The target is the epsilon chain of bacterial ATP synthase, a subunit of the enzyme's central stalk. The site is a surface of beta strands and adjoining loops, where hydrophobic side chains lie among charged ones.

Target sequence: MKFFLEIITPERLAYKDEVDMVTAPTARGIIGVLAHHVPLFTRLLDGEVKITKGSEEFFLAIGGGFMEVTKDRVSILVTRAVHARELNEVEIKKAESRARDALSRGVKGAELVEAQSLLRRTLLEMKVVRRKRLVIH

Starting minibinder, 74 residues: MSKIKREFIRRLKRLLRLLESGEDKLPTPRLDDIKDPDDIVFIVESYSLINKLTDEEKREAIRMLKEIISEAEA

In silico complex, binder last:
Amino acid sequence: MKFFLEIITPERLAYKDEVDMVTAPTARGIIGVLAHHVPLFTRLLDGEVKITKGSEEFFLAIGGGFMEVTKDRVSILVTRAVHARELNEVEIKKAESRARDALSRGVKGAELVEAQSLLRRTLLEMKVVRRKRLVIH
Amino acid sequence: MSKIKREFIRRLKRLLRLLESGEDKLPTPRLDDIKDPDDIVFIVESYSLINKLTDEEKREAIRMLKEIISEAEA
């Protein structure tokens, strides 16, 4: 049994398809949504989204946002959504190093907030990019 | 501004209005002012779900919606 899933960011429609399941990080924990899930509106945290379609699994790193579950549709409205295969591990490590260097210099105020946010994002992206390596054959 | 960004902002602004209008006195959502049928469906479905949120959840959602909308419009 399938339902329509859409993932929308300010920059693009990151995903749109009929799927079997979506798993998303919420303030109350990680939840999985199947077809005919009860109606739900919830805040999403930065984290990993997993999409299951048949025998395939797709992984995305998302920024914060909201998920709305209705009878036959799930809408995920988030600030960012990057598929695992779009991520570049070398660039993530560079960004992680820049964030760590800024923190070690003792930056403060807005720069501190930015460095902490970048570090959290890069650690999440490293987790997600490594998901595609687990699907080797 | 792209069509996707306008749609994203529009949906979030609708949610923000619903959350901010969730005072005890608020009536059923006024649908007469909304011309797009897809917006009507979205608002009706969102209205009942938002009413299930705790006060703390509503405050966090409002704060986050304002941040996301501001960033998208920048």

All structures and outcomes here are computed predictions, with no affinity measurements behind them. Each round edits the parent, the best binder so far, and is judged against it.

What does K5P do in the binder's first helix? K5 rests against target P10. The edit is predicted to destabilize the complex, and the variant cannot be placed reliably on the target. Proline lacks the backbone NH that helical hydrogen bonding uses, so it may distort this helix.

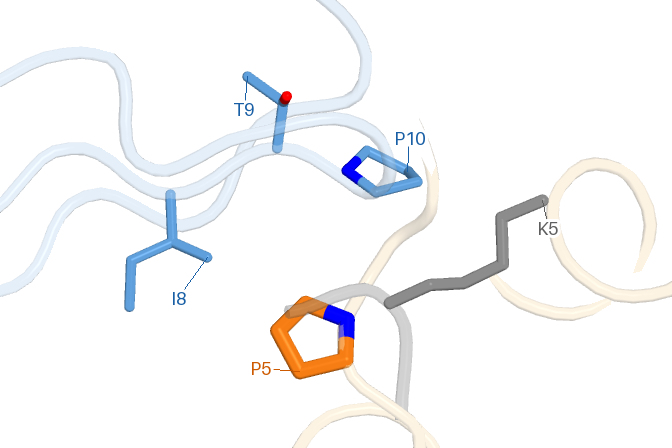
K5P overlaid on the parent's pose near target I8, T9 and P10, with the old side chain gray, the new one orange and target residues blue. Throughout, dashed lines are the polar contacts of just the one model drawn; some don't hold up in repeat predictions, and the text doesn't count them.

How does L49Y fare in the loop before the second helix? L49 touches target P39, L40 and F41. The variant is superior by the score and becomes the parent. Tyrosine keeps the contacts with target L40 and F41, and its broad ring may suit that hydrophobic patch better than leucine does.

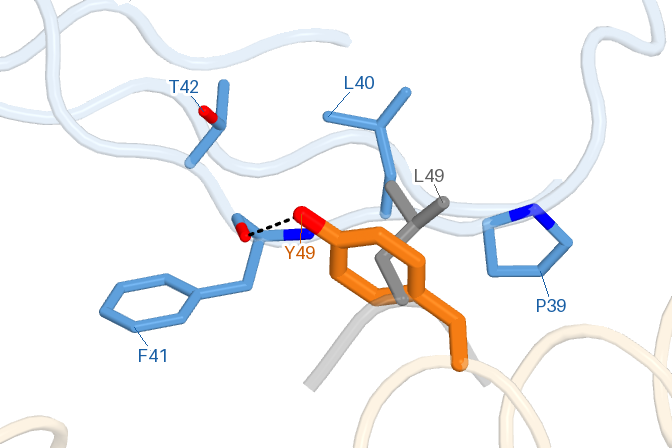
L49Y near target P39 through T42, with the old binder overlaid on the new pose.

What comes of combining L53F, E60D and A72I? Loop residue L53 has no lasting contact in this parent, while in the second helix E60 forms a salt bridge with target R43 and A72 touches target P10. The combination is inferior by the score. F53 reaches target F41 and T42, and I72 stays on target P10, but D60 only grazes target R43. Aspartate may be too short for the salt bridge, though no edit can be singled out.

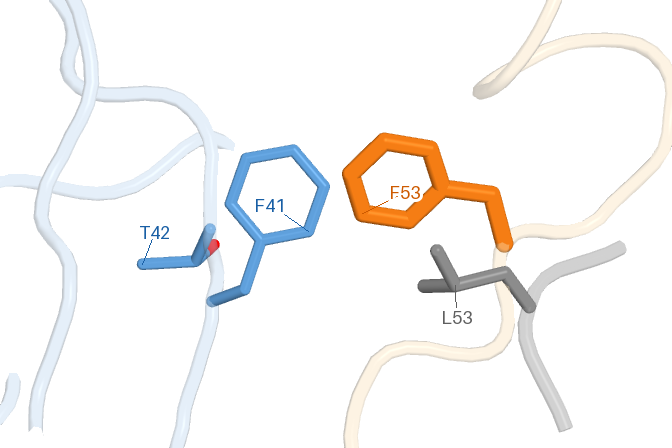
L53F beside target F41 and T42.

What about K5P, E60V and M64R together? K5 meets target P10, E60 pairs with target R43, and M64, in the second helix, lies against target R43, G64 and F66. The variant is far inferior by the score, with no trustworthy placement. Proline was already unfavorable alone; removing an acid and adding a positive charge near target R43 plausibly compounds the harm.

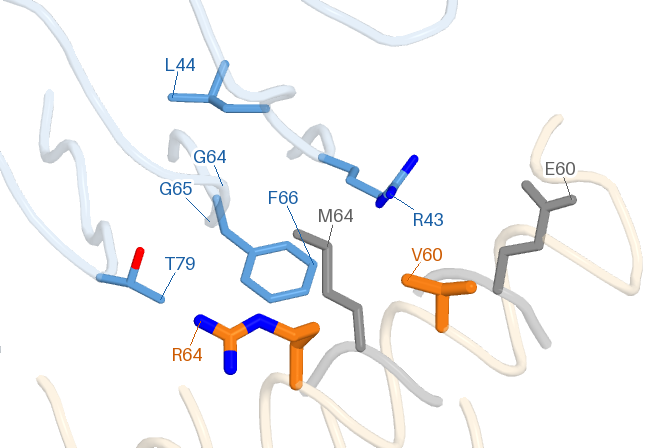
M64R and E60V around target R43, G64 and F66.

What happens with Y49R? Y49 sits against target L40 and F41. This edit is predicted to destabilize the complex. Arginine finds no lasting partner, and the binder shifts, bringing its L53 onto target F41. A charged, flexible side chain seems a poor substitute for a ring on this nonpolar patch.

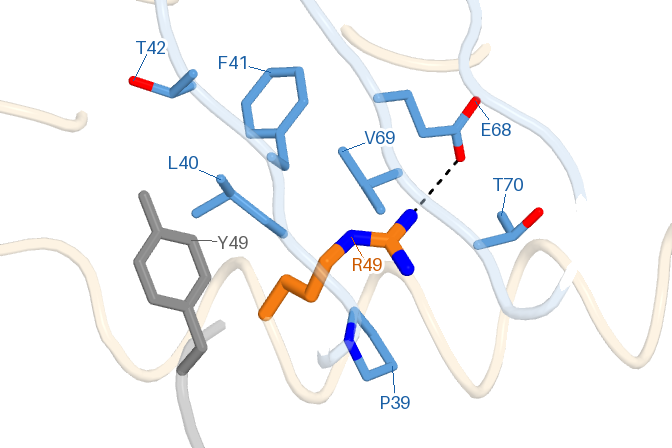
Y49R near target P39, L40, F41 and E68.

How do the loop edits P27L, I40G and E45D play out? None of the old residues holds a steady contact with the target. Together the edits are predicted to stabilize the complex, and all are carried forward. The binder repositions: L27 makes a backbone hydrogen bond with target F41, and binder L26 settles against that residue as Y49 leaves it. Binder I4 and R11 also gain target L13 and I8, respectively. G40 only brushes target I30, and D45 target H37 and V38. Replacing proline frees a backbone NH, an appealing explanation, but the edits were not tested separately.

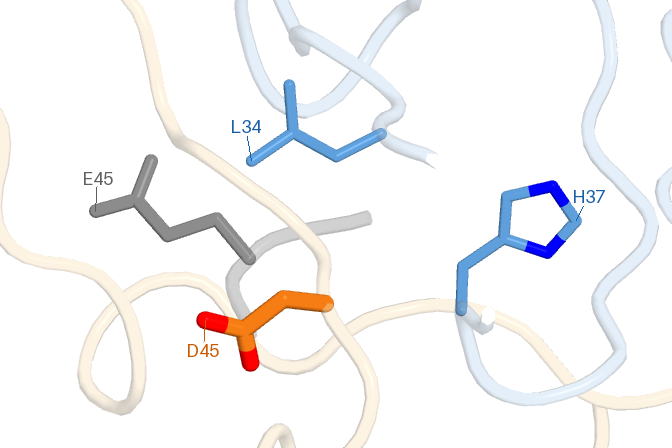
E45D near target L34 and H37, with the old binder overlaid on the new pose.

What is the effect of L27S with A61S? L27 bonds to the backbone of target F41, and A61, in the second helix, touches the same residue. The score is essentially unchanged, so the parent stays. S27 keeps the bond, and S61 contacts target F41 and F66. Binder T28 gains a hydrogen bond to target F41, and D45 meets target L34. Position 27 appears to work through its backbone, which serine supplies as well as leucine.

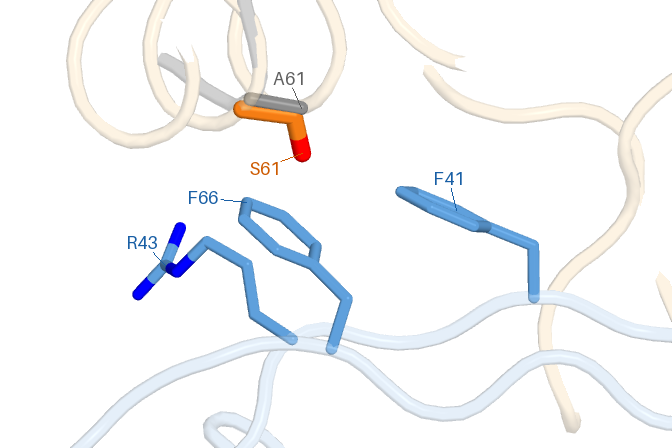
A61S among target F41, R43 and F66.

Where do L26E and E60S lead? Loop residue L26 leans on target F41, while E60 only skims target R43 in this parent. The pair is inferior by the score. S60 hydrogen-bonds to target R43, but E26 has no steady partner, and binder L31 and A61 lose target R28 and F41, respectively. Putting a charge where leucine covered an aromatic residue is a likely cost.

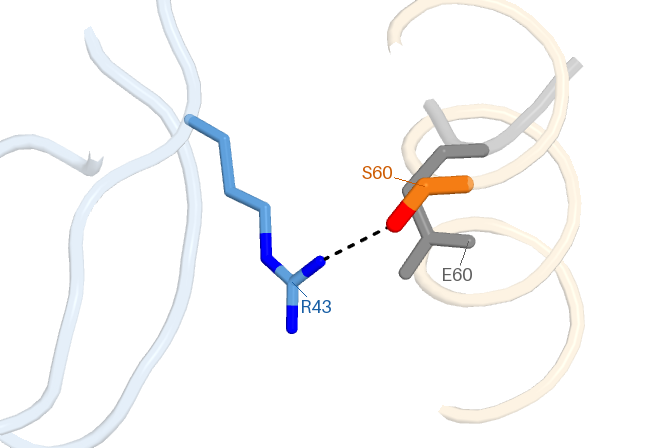
E60S beside target R43.

Does M64V make a difference? M64 lies against target R43 and F66. The variant is about level with the parent and is not kept. Valine reaches both residues, suggesting that a smaller hydrophobic side chain is enough here.

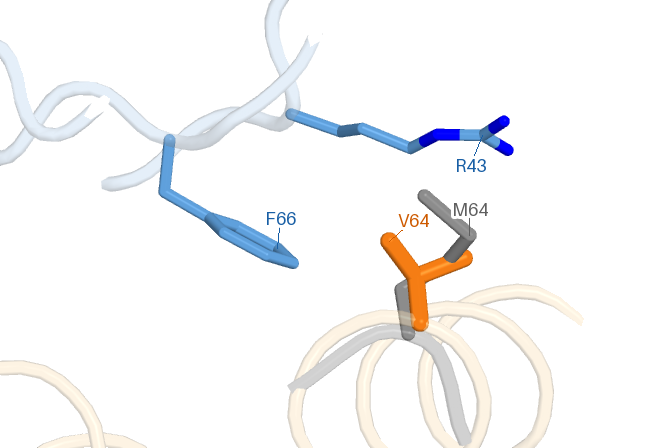
M64V beside target R43 and F66.

What follows from L15Y and S46E? L15, in the first helix, contacts target F41, and loop residue S46 lightly brushes target H36 and V38. This variant is superior by the score and becomes the parent. Y15 retains target F41 while touching and hydrogen-bonding to target E68, and E46 rests against target H36. Binder T28 gains a bond to the backbone of target F41, although I4, R11 and A61 shed contacts and binder R30 nears the like-charged target R28. Tyrosine plausibly suits this border between nonpolar and charged surface, but either edit could supply the gain.

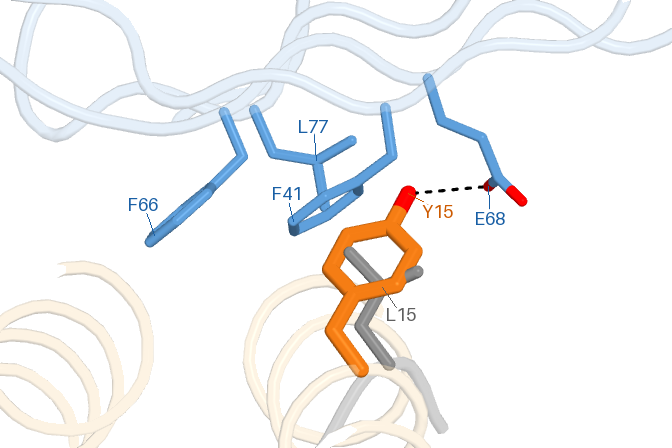
L15Y among target F41, F66, E68 and L77.

How does the binder take K5R, I50V and M64V? K5 touches target P10 and forms a salt bridge with target E11, loop residue I50 meets target V38, and M64 contacts target R43, G64 and F66. Predicted stability is much the same, and the parent stands. R5 preserves lysine's interactions, V50 makes only glancing contacts, and V64 keeps target R43 and F66. These conservative swaps probably retain the chemistry that matters.

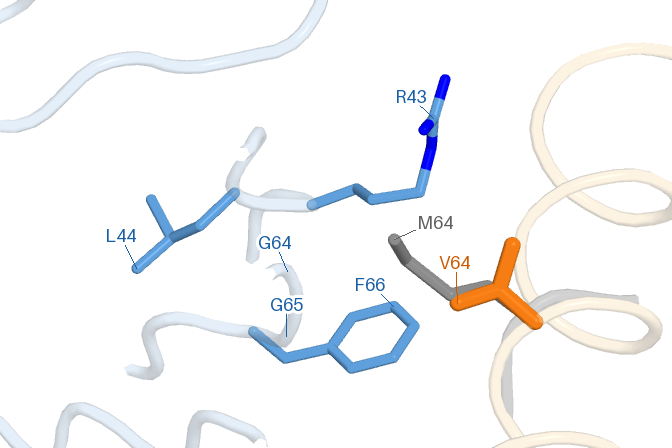
M64V near target R43, G64 and F66.

What do L27R, I43Y and E46R bring? L27 bonds to the backbone of target F41, I43 in the binder's strand touches target L34, and E46 touches target H36. The score hardly moves, and the edits are dropped. R27 keeps the backbone bond, Y43 spreads over target M21, G32 and L34, and R46 only skims the nearby target loop. Gains and losses may cancel, or each may matter little.

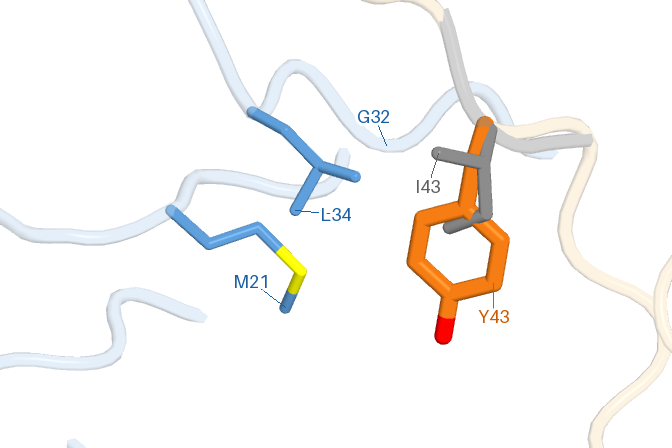
I43Y beside target M21, G32 and L34.

And L53V on its own? L53 rests on target F41 in this parent. The edit is predicted to destabilize the complex. Valine loses that contact and merely grazes target R28, while binder T28 loses its bond to target F41. Leucine's extra reach seems to matter here.

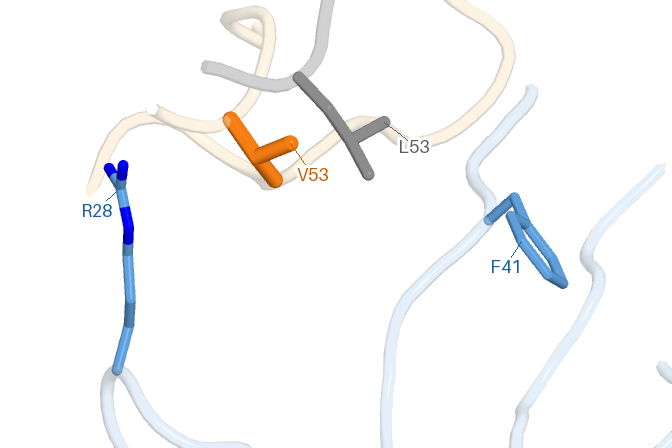
L53V with target R28 and F41.

What results from D45N, E46Q and E57L? D45 brushes target H36 and V38, E46 lies against target H36, and E57, in the second helix, forms a salt bridge with target R28. By the score, the variant is inferior. Both amides touch the target loop only lightly, L57 has no lasting partner, and binder T28 and L53 let go of target F41. The lost salt bridge is a reasonable suspect, though three acids disappear at once.

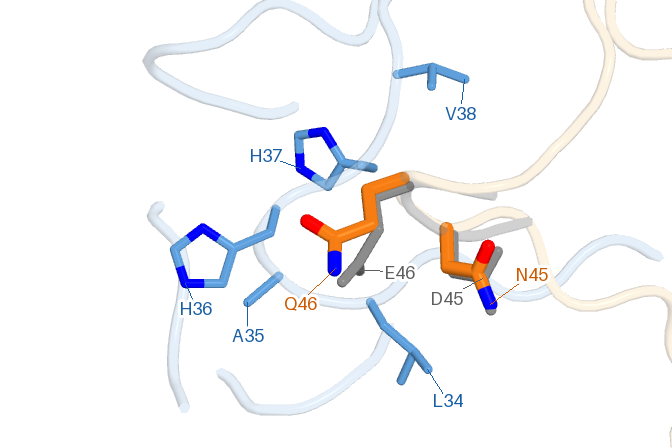
E46Q and D45N along target L34 through V38.

How do L27R and I43Y behave alongside M64Q? L27 bonds to the backbone of target F41, I43 meets target L34, and M64 covers target R43, G64 and F66. The result is roughly a tie, leaving the parent in place. R27 keeps its bond, Y43 touches target M21 and G32, and Q64 hydrogen-bonds to target R43 while staying against target F66. Position 64 apparently accepts a neutral polar side chain too.

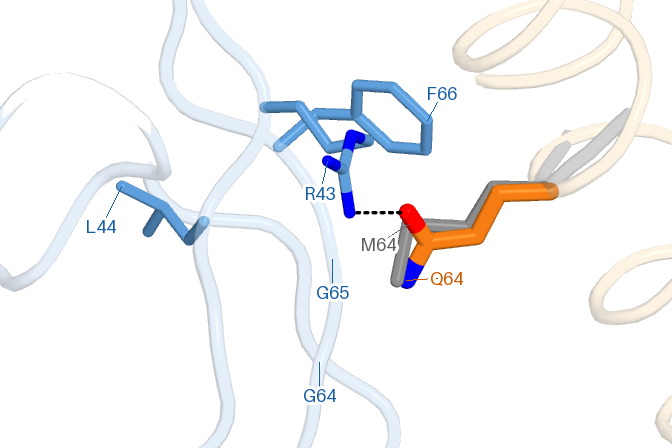
M64Q near target R43, G64 and F66.

What does pairing R14K with E60A do? R14, in the first helix, forms a salt bridge with target E68, as E60 does with target R43. The edits are predicted to destabilize the complex. Both bridges vanish: K14 has no steady contact despite keeping the charge, and A60 scarcely reaches target R43. Either loss could be responsible, and arginine's longer, forked side chain may be what lets position 14 reach its partner.

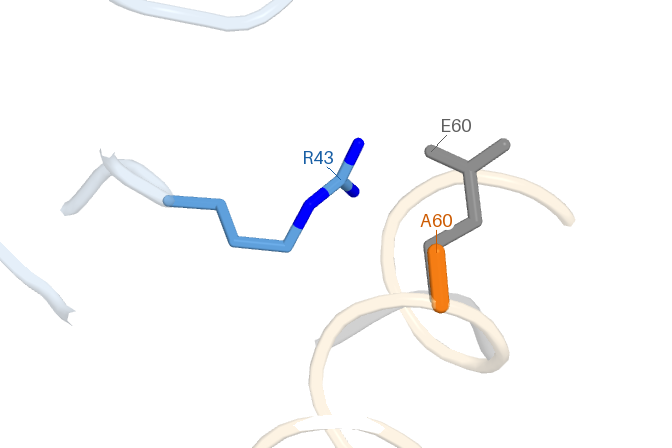
E60A beside target R43.

What happens when K5R accompanies Y49R? K5 engages target P10 and E11, while Y49 has no lasting contact in this parent. The variant scores about the same and is not adopted. R5 keeps the contact and the salt bridge, and R49 remains unengaged. Y49R was costly earlier, when tyrosine lay against the target, so its effect probably depends on how the binder sits.

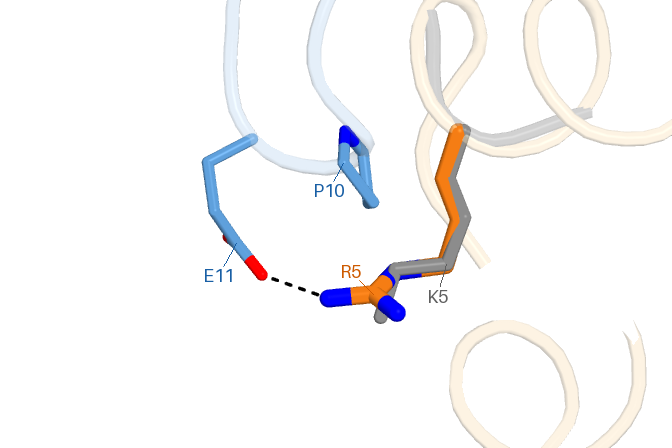
K5R beside target P10 and E11.

How do Y15K, F42M and M64I turn out? Y15 touches target F41 and hydrogen-bonds to target E68, strand residue F42 pairs its backbone with target I30 and G32, and M64 contacts target R43, G64 and F66. The set is inferior by the score. K15 keeps target F41 and forms a salt bridge with target E68, M42 keeps the pairing and adds target I31, and I64 holds target R43 and F66. These contacts do not readily explain the drop. Losing two aromatic rings may contribute, as may the departure of binder T28 and L53 from target F41.

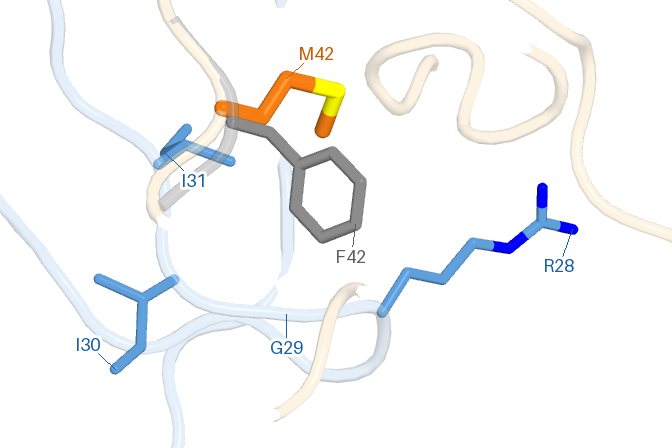
F42M near target R28 through I31.

Which design comes out best? It is the one made in the tenth round, carrying L15Y, P27L, I40G, E45D, S46E and L49Y. It is far superior to the start by the score, and its interface is predicted with confidence.

Its sequence: MSKIKREFIRRLKRYLRLLESGEDKLLTPRLDDIKDPDDGVFIVDEYSYINKLTDEEKREAIRMLKEIISEAEA

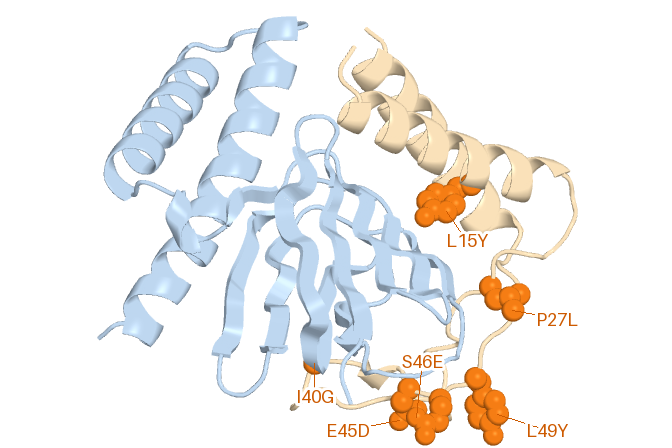
The final complex, with the target pale blue, the binder pale orange and side chains that differ from the start as orange spheres.

So what does this target want from a binder? The predictions favor hydrophobic cover for its exposed nonpolar residues. Binder Y15, L19, L26 and L53 surround target F41; binder F8 and L12 meet target L77; and binder A61, M64 and L65 cover target F66. Leucine is favored at 26 and 53, and tyrosine at 15 offers both a ring and a hydrogen bond, while 64 accepts methionine, valine or glutamine.

They also favor backbone pairing, from binder F42 and V44 to target I30, G32 and L34, and from binder position 27, where leucine, serine and arginine all serve, to target F41. Around this core, the favored design matches charges: binder K5, R11 and R14 face target E11, E6 and E68, binder D32 and E57 face target R28, and binder E60 faces target R43.

The predictions argue against proline at binder position 5 and a shorter side chain at 53. Less certainly, since those edits came in groups, they disfavor proline at 27, a charge at 26, and giving up the salt bridges at 14, 57 and 60.